Side-chain choices in a minibinder against a SUKH-1 protein

A helical tryptophan stands out at this site, because both the first helix and the tail of our 65-residue starting minibinder rest against it. It belongs to the target, an SMI1/KNR4 family (SUKH-1) protein from Micromonospora. All structures and binding effects here are computed, so treat them as plausible estimates rather than measurements.

Target sequence: MLDPATVFDESGPFEDRLTDETLRAVEAQLGHRLPAAYVDLARRHNGGAFARAAHPAPRRTSWAKDHVGVYALAAIGRTAEFSLCGPLGSAFWVAEWRYPDIGVYLVDCPSAGHDMIALDYRSPGEPPVVHVDQERDYQITVLAPDFETFVAGLVEQSDYDLDD

Starting binder: RDFLRRMAPQHFTVRSALRQVDTEEMSDDDFIALYRSLAEENPKEFTVDPSDEEVVEYIHHLLPR

That tryptophan is W97. The binder's first helix runs from the target's W63, past Y71, D108 and the loop spanning P110 to H114, to a hydrophobic patch of L88, F92, W93 and W97. Each variant is made from, and compared with, the best design so far, called the current lead. Replacements always refer to the binder.

We look first at R15E, and the predicted call is little change in binding. In the first helix, R15 lies across the hydrophobic patch and hydrogen-bonds to the backbone of target A112. Glutamate keeps only the packing on target L88 and F92 but forms a hydrogen bond to W97, which may compensate. The starting design remains the current lead.

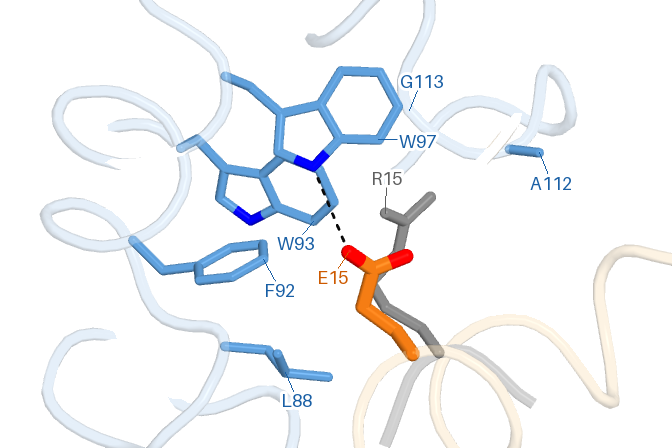
R15E, with the old side chain in gray, the new one in orange and target residues, including L88, F92, W93 and W97, in blue. Only one of the repeated predictions is pictured each time, with dashes for its possible hydrogen bonds; the text follows the consensus of the predictions, so the two can differ.

For H11Q, the computed verdict is a large gain. H11, also in the first helix, rests on target P110 and A112 and hydrogen-bonds to the P110 backbone. Glutamine trades these contacts for a hydrogen bond to target D108. Its flexible amide is a good donor for a carboxylate, which probably suits this spot better than a rigid ring. H11Q is carried forward.

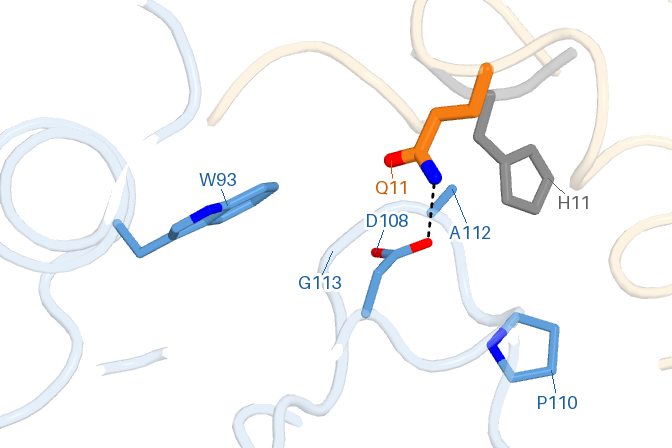
H11Q beside target D108, P110 and A112.

Against the current lead, the L4P variant loses on predicted affinity. L4, early in the first helix, sits against target S111, whereas proline only grazes P110. Proline also lacks a backbone amide hydrogen, so it may disturb the helix as well as giving up packing.

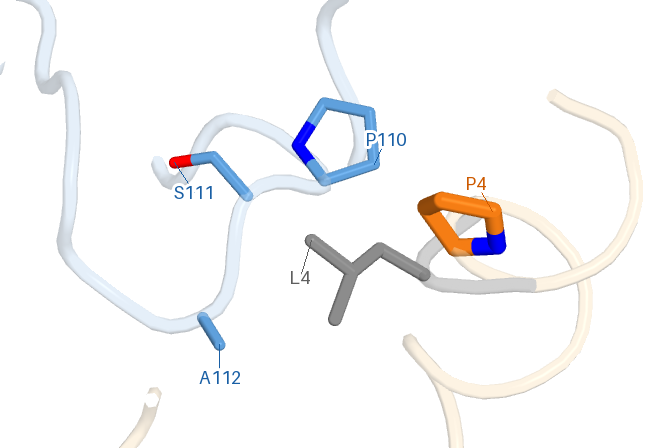
L4P near target P110, S111 and A112.

Here is the takeaway for L62M/P64R/R65P: modelled binding improves. In the third helix, methionine touches target A112 as leucine did. In the tail, P65 takes over from P64 against target W97 and adds a backbone hydrogen bond to Q134, where R65 had no steady partner. The new R64 forms a salt bridge with target E135 and bonds through its backbone to H114. The tail seems better anchored, although no single replacement can claim the credit. All three are kept.

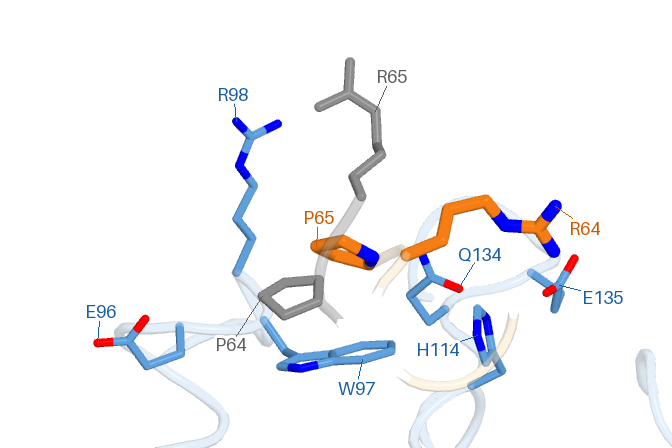
P64R/R65P with target W97, H114, Q134 and E135.

The call for L4V is that predicted binding is sharply down. In the current lead, L4 only brushes target P110 and S111. Valine packs against S111, but binder Q11 loses a hydrogen bond to the target's A112 backbone, and binder R19 loses its hold on target P87 and L88. Branching close to the backbone may shift the helix in this design.

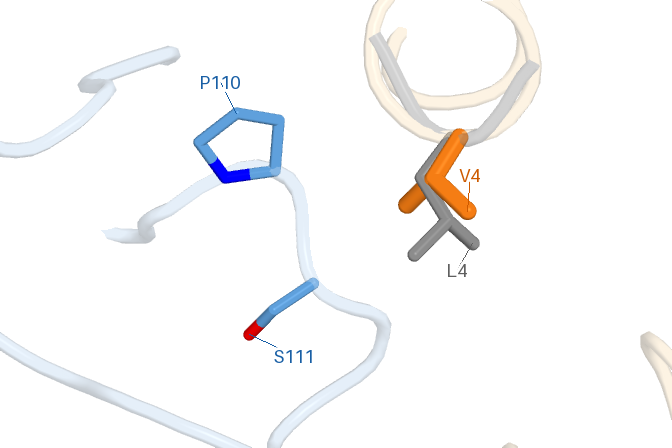
L4V next to target P110 and S111.

The R1F variant is expected to bind the target worse. R1, just ahead of the first helix, lies against target W63 and hydrogen-bonds to its backbone. Phenylalanine touches target S62 and W63, but its ring has no donor, and the missing bond may account for the loss.

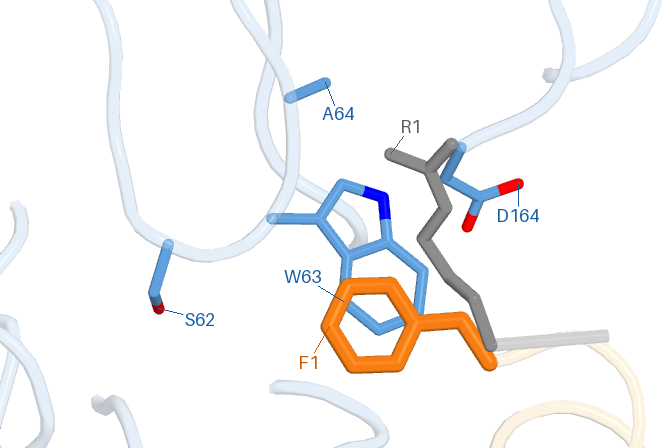
R1F alongside target S62 and W63.

Turning to L4I, the prediction is much reduced binding. Like valine, isoleucine turns a glancing touch on target S111 into packing, while the same contacts of binder Q11 and R19 disappear. Closer local contact apparently comes at a cost farther along the helix in this setting.

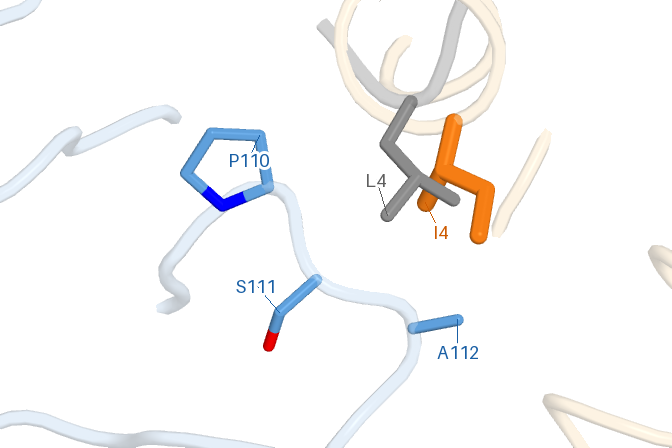
L4I beside target P110, S111 and A112.

For R1W, the modelled verdict is a large loss. Tryptophan preserves both the packing on target W63 and the bond to its backbone, and it also touches D164. The contacts do not explain this result.

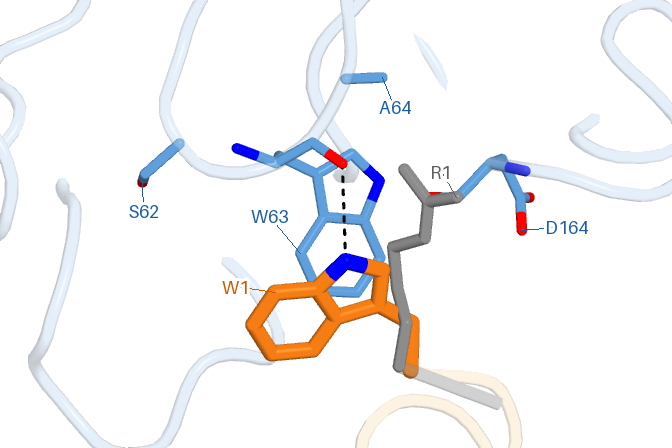
R1W with target W63 and D164.

Against the current lead, R1M/L4A/A8Y loses heavily on predicted affinity. The variant cannot be placed reliably on the target, so its contacts are unknown. In the current lead, R1 holds target W63, L4 skims P110 and S111, and the small A8 of the first helix fits against target Y71 and P110. Tyrosine may be too bulky there, but the three effects cannot be separated.

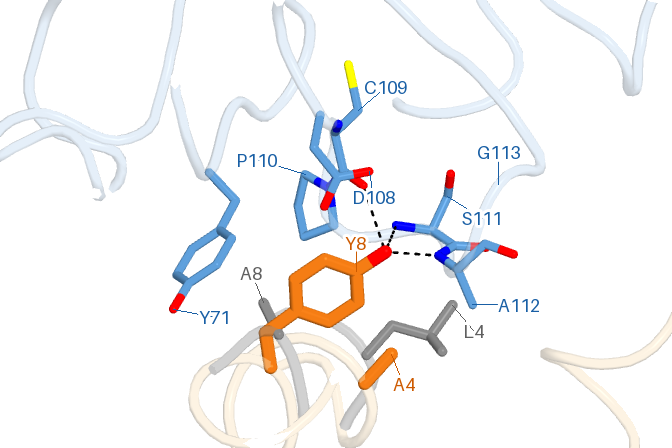
A8Y/L4A near target Y71, P110 and S111.

The takeaway for P65A is that computed binding holds steady. Alanine keeps both the packing on target W97 and the backbone bond to Q134, suggesting that neither needs the proline ring. The current lead retains P65.

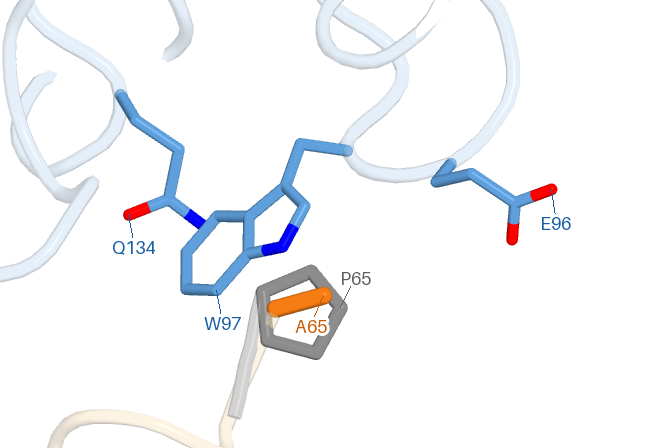
P65A beside target W97 and Q134.

Here is the call for R15F/S16A/M62F: predicted binding is down. F15 still covers much of the hydrophobic patch but lacks arginine's bond to the target's A112 backbone. Its neighbor A16 gives up serine's hydrogen bond to target E81, while F62 touches target A112 as methionine did. The lost polar contacts are a plausible cause, though no replacement is tested alone.

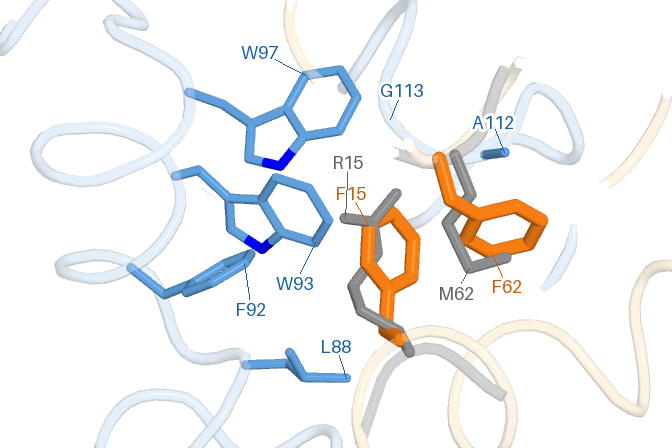
R15F/M62F among target L88, W93, W97 and A112.

The E45L/H61L variant is predicted to bind the target better. In the third helix, H61 touches target H114 and hydrogen-bonds to the S111 backbone. Leucine drops that bond, packs against both A112 and H114, and preserves its own backbone bond to H114. A nonpolar side chain may suit this loop surface. Binder position 45, in a loop, has no steady target contact before or after, but it could act indirectly. Both replacements go forward. Binder Q11 loses its bond to target A112 here too, so that bond alone is unlikely to explain the earlier losses.

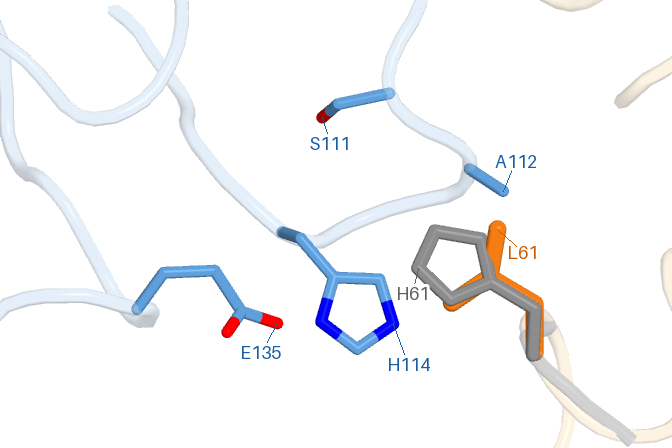
H61L with target S111, A112 and H114.

Now consider R1E/A8I/R15E, where the predicted call is greatly reduced binding. No dependable bound arrangement emerges. The variant reverses the charge of the arginines facing target W63 and the hydrophobic patch, and it enlarges the alanine facing Y71 and P110. R15E alone was neutral in the starting design, so suspicion falls on the other two replacements, or on the combined negative charge against an acidic target.

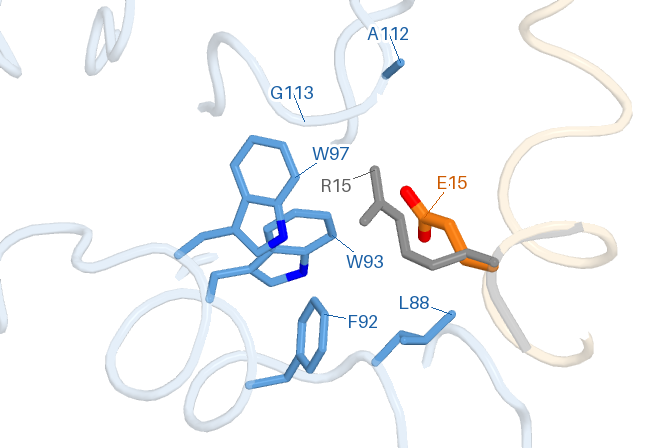
R15E near target L88, F92, W93 and W97, with the variant laid onto the earlier design's pose.

For R19W/R64L, the computed verdict is a large loss. R19, in the first helix, lies on target L88 and F92 and hydrogen-bonds to the P87 backbone, whereas tryptophan only packs against F92 and E96. In the tail, L64 keeps the backbone bond to target H114 but cannot form the salt bridge to E135. Losing either arginine, or both, could be responsible.

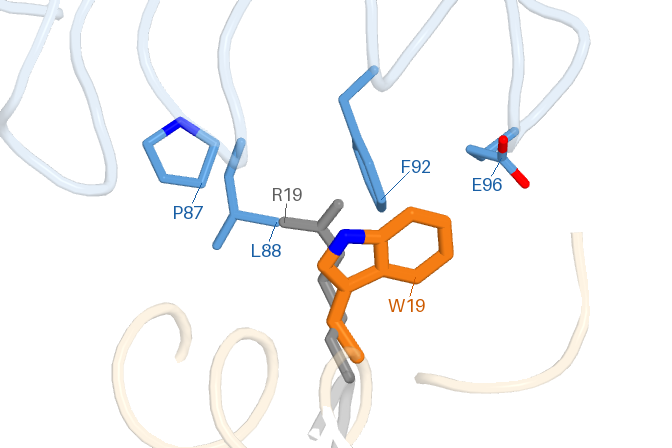
R19W beside target P87, L88, F92 and E96.

Against the current lead, the R1H variant wins on predicted affinity. Like arginine, histidine rests on target W63 and bonds to its backbone, and binder Y58 now touches target A112. A compact ring with a donor may fit better than long arginine, bulky tryptophan or donorless phenylalanine, although the contacts at this position show no difference from arginine. R1H is carried forward.

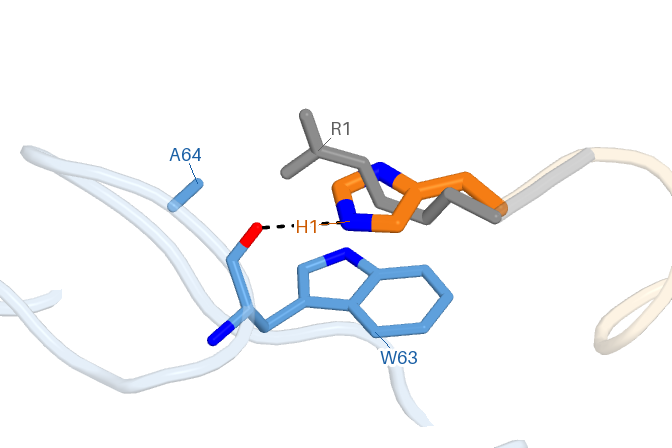
R1H next to target W63 and A64.

The takeaway for H1L/R19E is that modelled binding deteriorates sharply. Leucine touches target W63 without the hydrogen bond. In the current lead, R19 covers target L88 and F92 and forms a salt bridge with E96. Glutamate keeps only the F92 contact and may be repelled by E96. Either replacement could contribute.

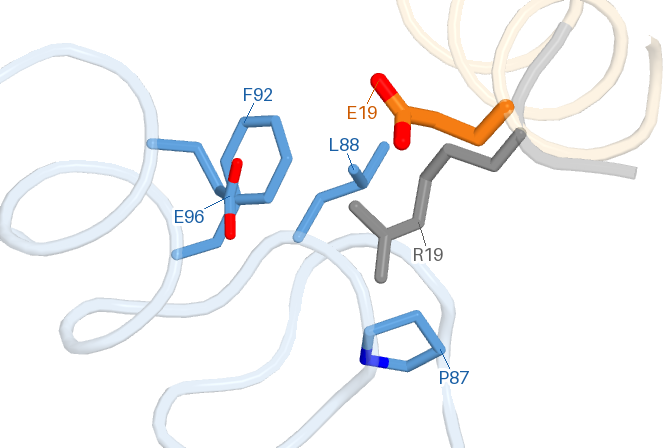
R19E with target L88, F92 and E96.

The call for L4I/R64T is that predicted binding is flat. Isoleucine packs on target W63 and S111, which leucine only skims. R64 by now merely brushes the target, while T64 makes a backbone bond to target H114. Binder R19 loses its salt bridge to target E96. Since L4I alone was very costly earlier, either R64T offsets it or the intervening replacements make it tolerable. The current lead stands.

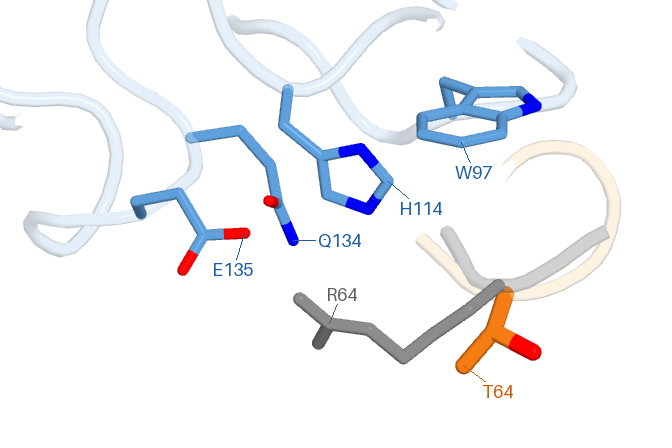
R64T near target W97, H114, Q134 and E135.

The best design overall carries R1H/H11Q/E45L/H61L/L62M/P64R/R65P. It is predicted to bind far better than the start, and its interface is modelled with confidence.

Final binder: HDFLRRMAPQQFTVRSALRQVDTEEMSDDDFIALYRSLAEENPKLFTVDPSDEEVVEYIHLMLRP

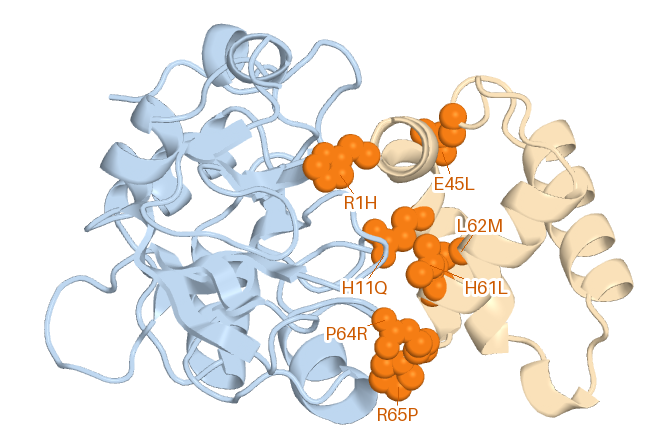
The whole final complex, with the target in pale blue, the binder in pale orange and side chains that differ from the start as orange spheres.

What does this target want? The predictions favor a first helix that combines packing with well-placed hydrogen-bond donors. The clearest evidence is for glutamine at binder position 11, facing target D108, and histidine at position 1, against target W63. Arginines at binder positions 15 and 19 lay their long chains across the hydrophobic patch while reaching polar partners, though position 15 tolerates glutamate in the starting design. Binder A8 and P9 on target Y71, binder F12 on target F82 and L88, binder S16 on target E81 and binder R5 on target W63 and Q157 complete this face, but none is tested alone.

At the other end, the predictions favor leucine at binder position 61 near target H114, and a small residue at position 65, proline or alanine, that meets target W97 and offers its backbone to Q134. Both features come from grouped replacements. The predictions disfavor phenylalanine or tryptophan at binder position 1, and proline or valine at position 4, where isoleucine is also risky depending on context. Less directly, they argue against bulk at position 8 and against replacing the arginine at position 19 with an acidic or large aromatic side chain.